The surface this binder covers is mostly one exposed loop, along with parts of the neighbouring strands, on an Ig-like C2-type domain of mouse basement membrane-specific heparan sulfate proteoglycan core protein. The binder is a 92-residue minibinder that meets it with two helices and a tail. Every verdict on binding here, like every structure, is computed rather than measured.

Target sequence: PQVQVEESELTLEAGHTATLHCSATGNPPPTIHWSKLRAPLPWQHRIEGNTLVIPRVAQQDSGQYICNATNSAGHTEATVVLHVESP

Starting binder: SSNFSIKELEKIEKILEQMIKILDFVMKILGKMARELEEKGDDQELLEKVQSMRKIVHAYMWALYPMLAVVDDEIDEKEGGNGGGKHRHHRQ

Co-folded model of the target and the binder:
Amino acid sequence: PQVQVEESELTLEAGHTATLHCSATGNPPPTIHWSKLRAPLPWQHRIEGNTLVIPRVAQQDSGQYICNATNSAGHTEATVVLHVESP
Amino acid sequence: SSNFSIKELEKIEKILEQMIKILDFVMKILGKMARELEEKGDDQELLEKVQSMRKIVHAYMWALYPMLAVVDDEIDEKEGGNGGGKHRHHRQ
């Protein structure tokens, strides 16, 4: 499958909501799974379709987030680097 | 440094992976509960307790990921320490 993210790097201030968008194409249509590199996803996260939503981001939520697209033909990843700044 | 064999390390790895999977499942349940409470909007006290539980579970998950990384690095060292199979540690 093919996978793509809207932005490979996102910067925002603490307290705002981060929305990480991902799309994937393939035959069969792939499933999307979000993860954080060598870490758990933030405790407050939600998954809305293919979008990872992190309300009230904090500085510890900074890091590499991985959108994994998987189908019977294979597995492909795309990465979003999130930078959360203090206000 | 450890005296554990590769087989013993693989058993520990599986236990840590299972613990992470269980905690991740608990997080998903708590996340669903929090979402439902937010949508209803009629029990802010319970919502705050559920969010506190999510923070606690998240903290436990943070303890497990470094342990898994140490175990996996030790397995790689005992398997000859070359550039093989380094991608088994992506977890939510």
């Amino acid at each position: 499958p093919q996978v793509q993210v809207e932005e490979s790097e996102l910067t925002l201030e603490a307290g705002h909501t981060a929305t990480l968008h991902c799309s994937a194409t393939g035959n069969p249509p792939p499933t999307i799974h979000w993860s954080k590199l060598r870490a758990p996803l933030p405790w407050q996260h939600r998954i809305e379709g293919n979008t990872l939503v992190i309300p009230r981001v904090a500085q510890q939520d900074s890091g590499q987030y991985i959108c994994n697209a998987t189908n019977s033909a294979g597995h492909t990843e795309a990465t979003v680097v999130l930078h959360v700044e203090s206000p | 440094s450890s005296n554990f064999s590769i087989k013993e390390l693989e058993k520990i790895e599986k236990i840590l992976e299972q613990m992470i999977k269980i905690l991740d499942f608990v997080m998903k349940i708590l996340g669903k509960m929090a979402r439902e409470l937010e949508e209803k909007g009629d029990d802010q006290e319970l919502l705050e307790k559920v969010q506190s539980m999510r923070k606690i579970v998240h903290a436990y998950m943070w303890a497990l990921y470094p342990m898994l990384a140490v175990v996996d690095d030790e397995i790689d060292e005992k398997e000859g320490g070359n550039g093989g199979g380094k991608h088994r540690h992506h977890r939510q």

All mutations are in the binder. Each variant is built on the best design so far, initially the starting binder, and compared with it.

Does the variant with p.Arg35Val and p.Gln51Glu hold the target more tightly?

Result: Seemingly not; its predicted grip stays similar. In the first helix, valine gives up arginine's contact with target Arg46, removing both some packing and a close pairing of positive charges. In the second helix, glutamate rests against target Trp43 as glutamine does. Neither mutation is kept.

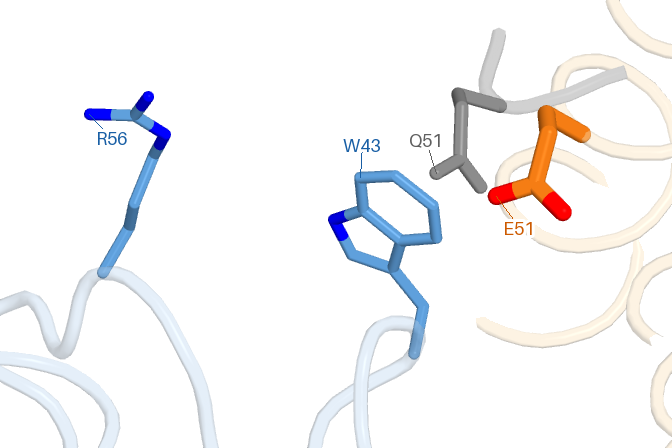
The p.Gln51Glu site, with the old side chain in gray, the new one in orange, and target Trp43 and Arg56 in blue. Each close-up shows one of several predicted models, with close polar atoms joined by dashes; the discussion ignores those that don't recur across predictions.

Does p.Tyr65Arg weaken binding?

Result: Yes, the prediction is far worse. Tyr65, in the binder's second helix, lies against target Arg38, Ala39 and Pro40, while the arginine variant cannot be placed reliably. Trading a flat ring for a positive charge beside a target arginine probably costs packing and adds repulsion. Tyrosine stays.

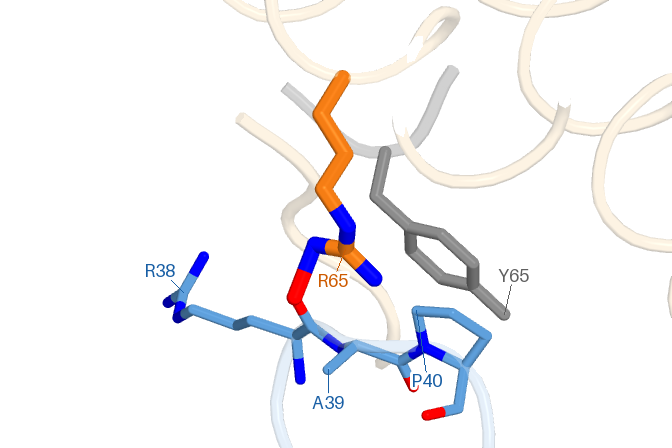
The p.Tyr65Arg site with target Arg38, Ala39 and Pro40.

What does p.Arg35Ile do to affinity?

Result: Nothing meaningful; predicted affinity holds steady. Isoleucine removes the positive charge beside target Arg46 but only grazes that residue. Less repulsion may be offset by less packing, and the mutation is set aside.

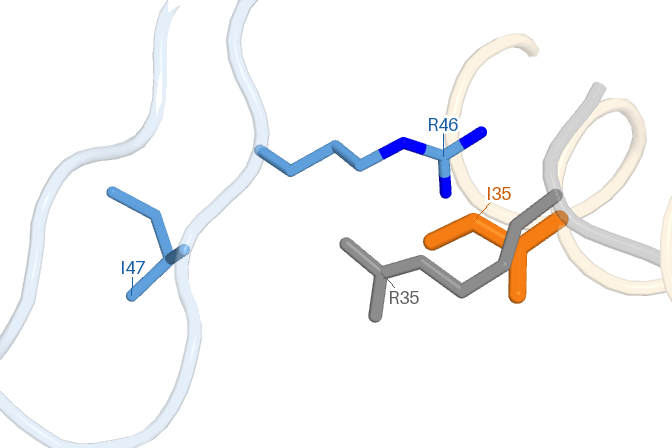
The p.Arg35Ile site with target Arg46 and Ile47.

Do p.Met61Tyr and p.His90Ile together give a tighter hold?

Result: Seemingly not; the modelled grip loosens sharply. Beforehand, Met61 in the binder's second helix sits against target Pro40, and His90 in its tail brushes target Leu37. Afterwards, no dependable bound arrangement emerges. A bulky tyrosine might crowd the proline, but this pair alone cannot assign the blame. Both are dropped.

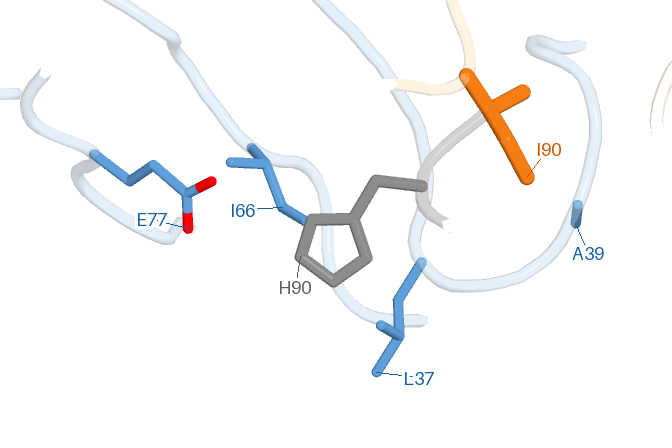
The p.His90Ile site with target Leu37, Ala39, Ile66 and Glu77.

Does p.Met61Ser weaken binding?

Result: No, predicted binding looks unaffected. The much smaller serine still meets target Pro40, suggesting that this contact does not need a long, greasy side chain. Elsewhere, binder Arg35 loses its close charge pairing with target Arg46. With no clear gain, methionine stays.

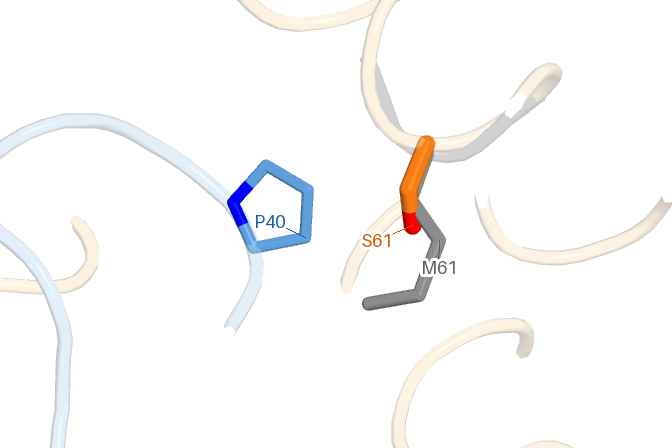
The p.Met61Ser site with target Pro40.

What does p.Arg35Lys do to affinity?

Result: Nothing meaningful in the prediction. Lysine keeps the positive charge but loses the contact with target Arg46, while binder Gln92 settles against target Pro40. These shifts bring no net benefit, and the mutation is not kept.

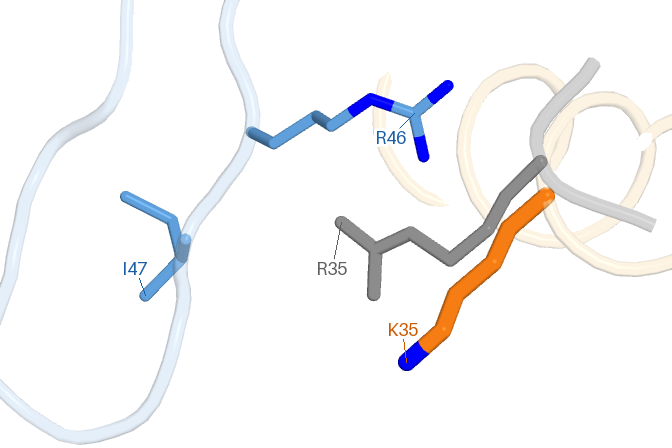
The p.Arg35Lys site with target Arg46 and Ile47.

Does the p.His58Asn variant hold on more tightly?

Result: Seemingly yes; predicted binding improves. His58, in the binder's second helix, touches target Pro40, Pro42 and Trp43 and hydrogen-bonds to the backbone of target Leu41. Asparagine keeps that bond and the Trp43 contact while letting go of the prolines. Binder Gln92 also gains packing against target Pro40 and a hydrogen bond to the Leu41 backbone.

A compact amide may satisfy the loop's backbone with less crowding than a ring, though the tail's new contacts could contribute too. This becomes the best design so far.

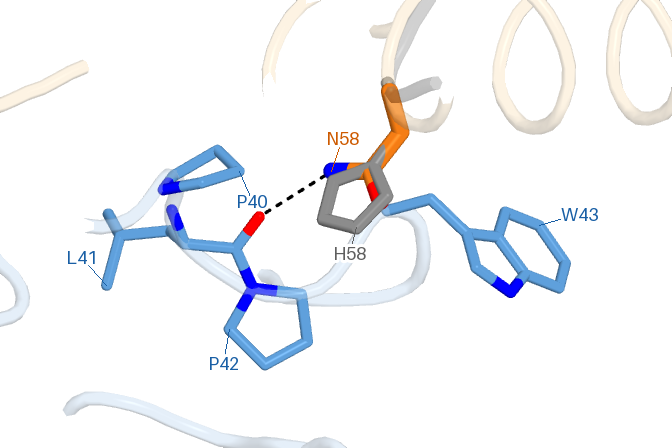
The p.His58Asn site with target Pro40, Leu41, Pro42 and Trp43.

Does p.Trp62Phe weaken binding?

Result: Yes, it is predicted to. Trp62, in the binder's second helix, covers target Ala39 and Pro40, whereas phenylalanine reaches only the proline. Binder Gln92 also loses its contacts with target Pro40 and Leu41. The broader double ring seems to suit this stretch of loop better, and tryptophan stays.

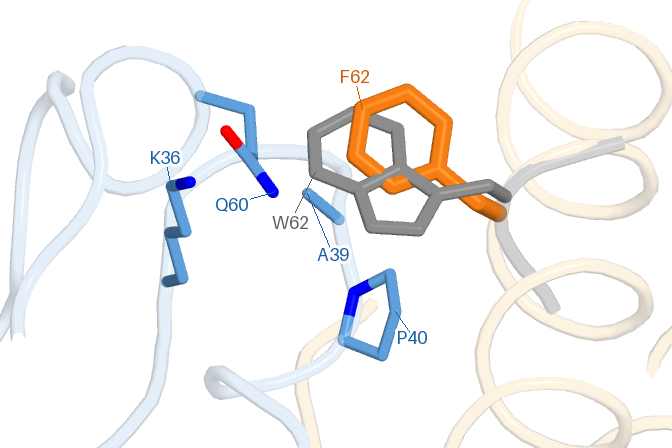
The p.Trp62Phe site with target Lys36, Ala39, Pro40 and Gln60.

What do p.Arg35Met and p.Lys49Glu do to affinity?

Result: They raise the predicted affinity. In the best design so far, binder Arg35 has no lasting contact with the target, but methionine lies against target Arg46. Position 49, in the binder's second helix, makes no consistent contact before or after, and binder Gln92 loses packing against target Leu41.

A flexible, uncharged chain may fit along the arginine without repelling it, and both mutations make the binder less positive toward an arginine-bearing site. Their contributions cannot be separated, and both are carried forward.

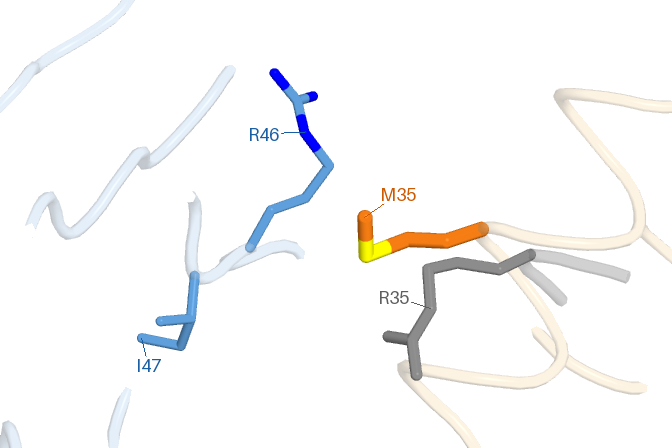
The p.Arg35Met site with target Arg46 and Ile47.

Does p.Asp42Glu tighten the binder's hold?

Result: Seemingly not; the computed grip stays similar. This lengthens an acidic side chain in a binder loop, and neither version engages the target. Aspartate stays.

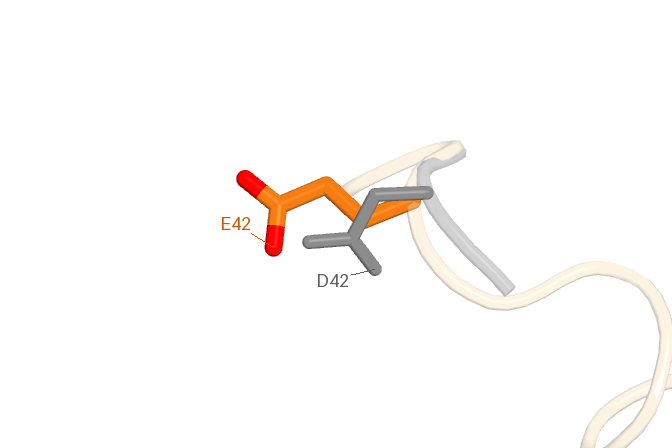
The p.Asp42Glu site, with no target residue near enough to show.

Does p.His90Ile on its own weaken binding?

Result: No, modelled binding looks unaffected. The tail histidine now only skims target Arg38, and isoleucine finds no regular partner. This points toward p.Met61Tyr as the trouble in the earlier pair, although the surrounding design has since changed. Histidine stays.

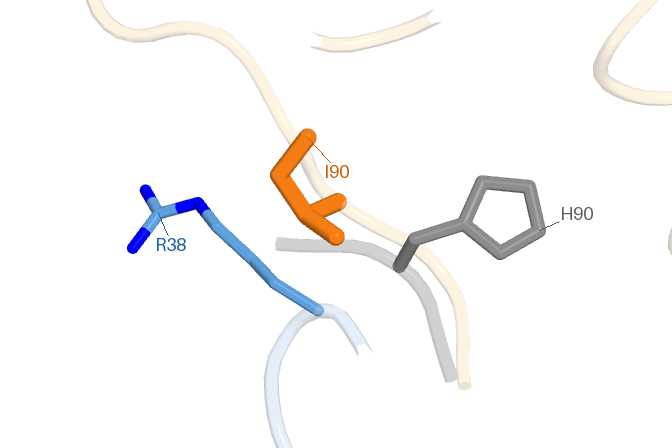
The p.His90Ile site with target Arg38.

What does p.Asn58Asp do to affinity?

Result: It lowers predicted affinity drastically. Asparagine bonds to the backbone of target Leu41 and leans on target Trp43; with aspartate, the binder has no trustworthy placement. The two side chains are nearly the same shape, but charged aspartate cannot donate a hydrogen bond. It plausibly ends up facing a backbone oxygen that it cannot satisfy. Asparagine stays.

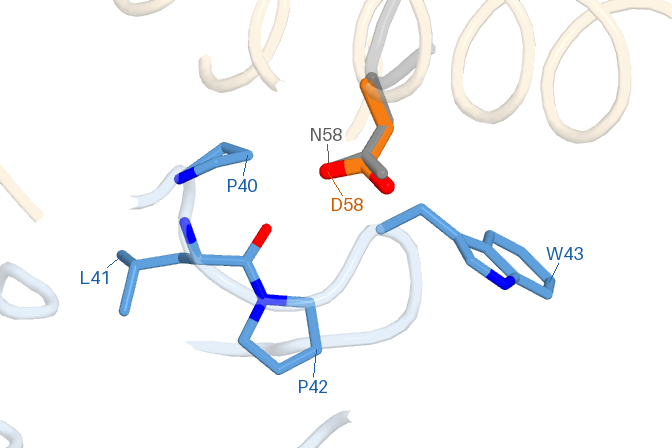
The p.Asn58Asp variant laid onto the earlier design's pose, with target Pro40, Leu41, Pro42 and Trp43.

Does the p.Gln92Met variant grip more tightly?

Result: Seemingly not; the prediction hardly moves. At the tip of the binder's tail, glutamine now has only glancing contact with target His33 and Ser35. Methionine is similarly loose against target Ser35, Lys36 and Ala39. Neither looks like an anchor, and glutamine stays.

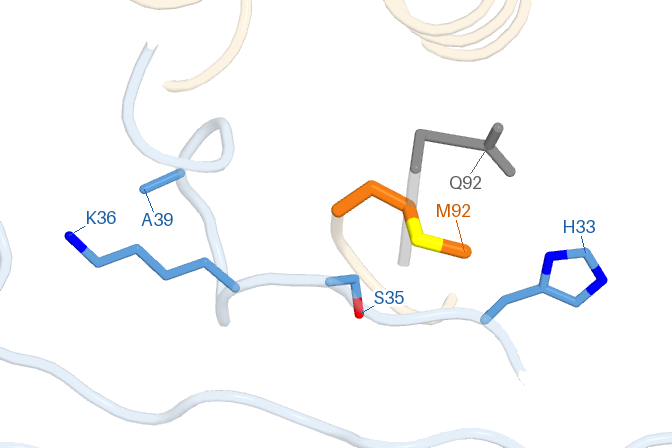
The p.Gln92Met site with target His33, Ser35, Lys36 and Ala39.

Does p.Pro66Arg weaken binding?

Result: No, it strengthens predicted binding. Neither residue makes a sustained contact with the target here, so direct contacts do not explain the gain. Proline lacks the backbone hydrogen that a regular helix needs, and replacing it may steady the second helix right beside binder Tyr65. The mutation is carried forward.

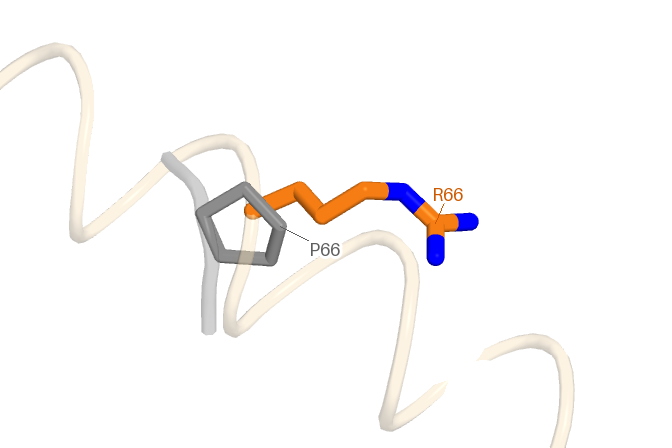
The p.Pro66Arg site, with no target residue near enough to show.

What does p.Arg91His do to affinity?

Result: Nothing meaningful; computed affinity holds steady. Arg91 in the binder's tail touches target Ser35 and forms a salt bridge with target Glu77. Histidine merely brushes target Ser35, Lys36, Ile66 and Asn68. A salt bridge on a presumably mobile tail may be worth little, since water competes for both charges. Arginine stays.

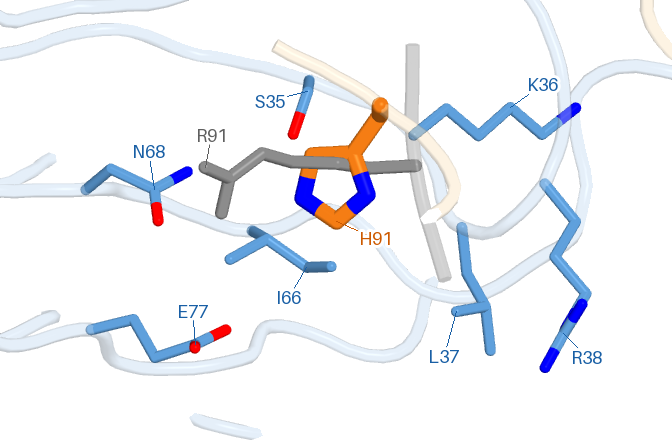
The p.Arg91His site with target residues including Ser35, Lys36, Ile66, Asn68 and Glu77.

Does the p.His89Arg variant hold on more tightly?

Result: Seemingly not; its predicted grip is much the same. A faint contact with target Arg38 becomes a hydrogen bond from the new residue's backbone, but neighbouring binder His90 loses its own backbone bond to Arg38. The tail appears to trade one bond for another, and the mutation is left behind.

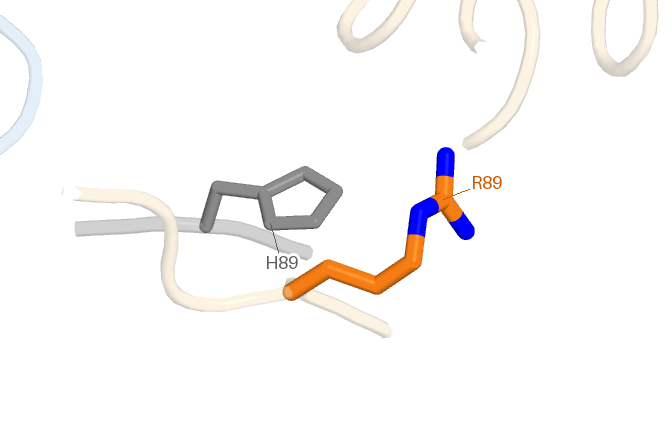
The p.His89Arg site, with the old binder laid onto the new pose and no target residue near enough to show.

Does p.Ala69Asp weaken binding?

Result: No, binding is predicted to strengthen. Ala69, in the binder's second helix, has no stable partner, whereas aspartate forms a salt bridge with target Arg38. Binder Arg66 also gains a hydrogen bond to that arginine's backbone, while binder His90 loses one. Holding Arg38 from a helix, with a complementary charge, is probably more useful than holding it from the tail. This becomes the best design so far.

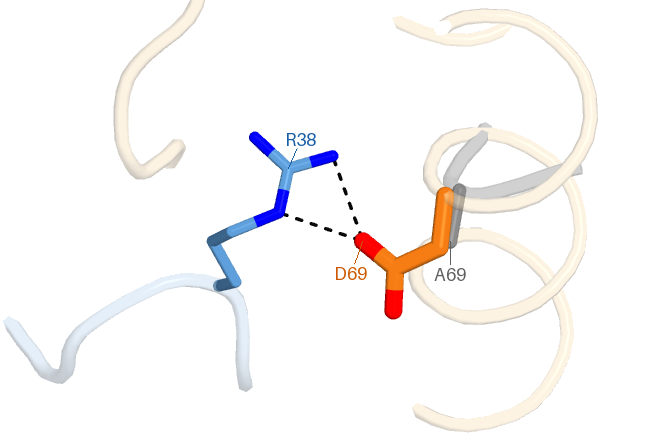
The p.Ala69Asp site with target Arg38.

What do p.Asn58Ala and p.Trp62Leu do to affinity?

Result: They lower predicted affinity greatly. Alanine loses the hydrogen bond to target Leu41 and scarcely reaches target Pro40 and Trp43. Leucine keeps the contact with target Pro40 but gives up Ala39, as phenylalanine does. Both losses could matter, in proportions this variant cannot reveal. Neither mutation is kept.

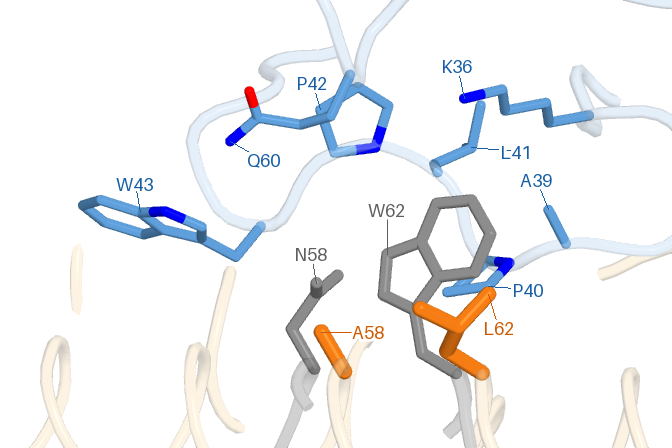
The p.Asn58Ala and p.Trp62Leu sites with target residues including Ala39, Pro40, Leu41 and Trp43.

Does the p.Asn58Trp variant hold the target more tightly?

Result: Seemingly not; its modelled grip loosens. Tryptophan keeps the bond to target Leu41 and the contact with target Trp43, and adds packing against target Pro40 and Pro42. That resembles histidine, which also fares worse than asparagine. A ring here may crowd the loop or distort the hydrogen bond, so extra contact need not mean a better fit. Asparagine stays.

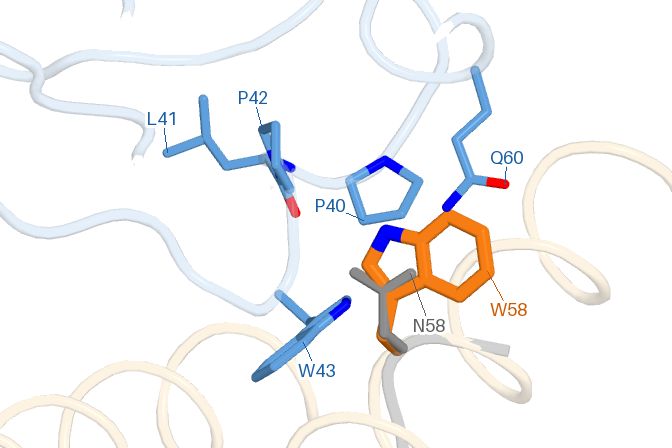
The p.Asn58Trp site with target Pro40, Leu41, Pro42, Trp43 and Gln60.

The best design overall carries p.Arg35Met, p.Lys49Glu, p.His58Asn, p.Pro66Arg and p.Ala69Asp. It is predicted to bind far better than the starting binder, and its interface is modelled with confidence.

Final binder: SSNFSIKELEKIEKILEQMIKILDFVMKILGKMAMELEEKGDDQELLEEVQSMRKIVNAYMWALYRMLDVVDDEIDEKEGGNGGGKHRHHRQ

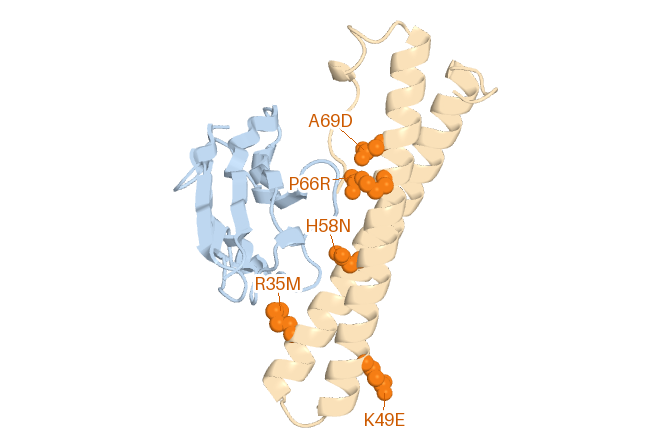
The whole final complex, with the target in pale blue, the binder in pale orange and the side chains that differ from the start as orange spheres.

The predictions favor a binder that lays a helix along the target loop from Arg38 to His45. At binder position 58, they prefer a compact, neutral hydrogen-bond donor, asparagine, for the backbone of target Leu41. Broad aromatics, binder Trp62 and Tyr65, cover target Ala39 and Pro40. An acidic side chain at binder position 69 pairs with target Arg38, joined in the final model by binder Asp72.

Around this core, binder Met27, Gln51, Arg54 and Lys55 surround target Trp43, with Arg54 also bonding to the backbone of target Trp43 and His45, and binder Glu38 pairs with target Arg46. Most of these supporting positions are untested. The predictions also favor binder Met35 and Glu49 as a pair, and arginine over proline at position 66, while single changes in the tail make little difference.

What they discourage in the binder is a negative charge or a ring at position 58, a smaller side chain at 62, arginine in place of the aromatic at 65 and, less certainly, a bulky ring at 61, where methionine or little serine is enough.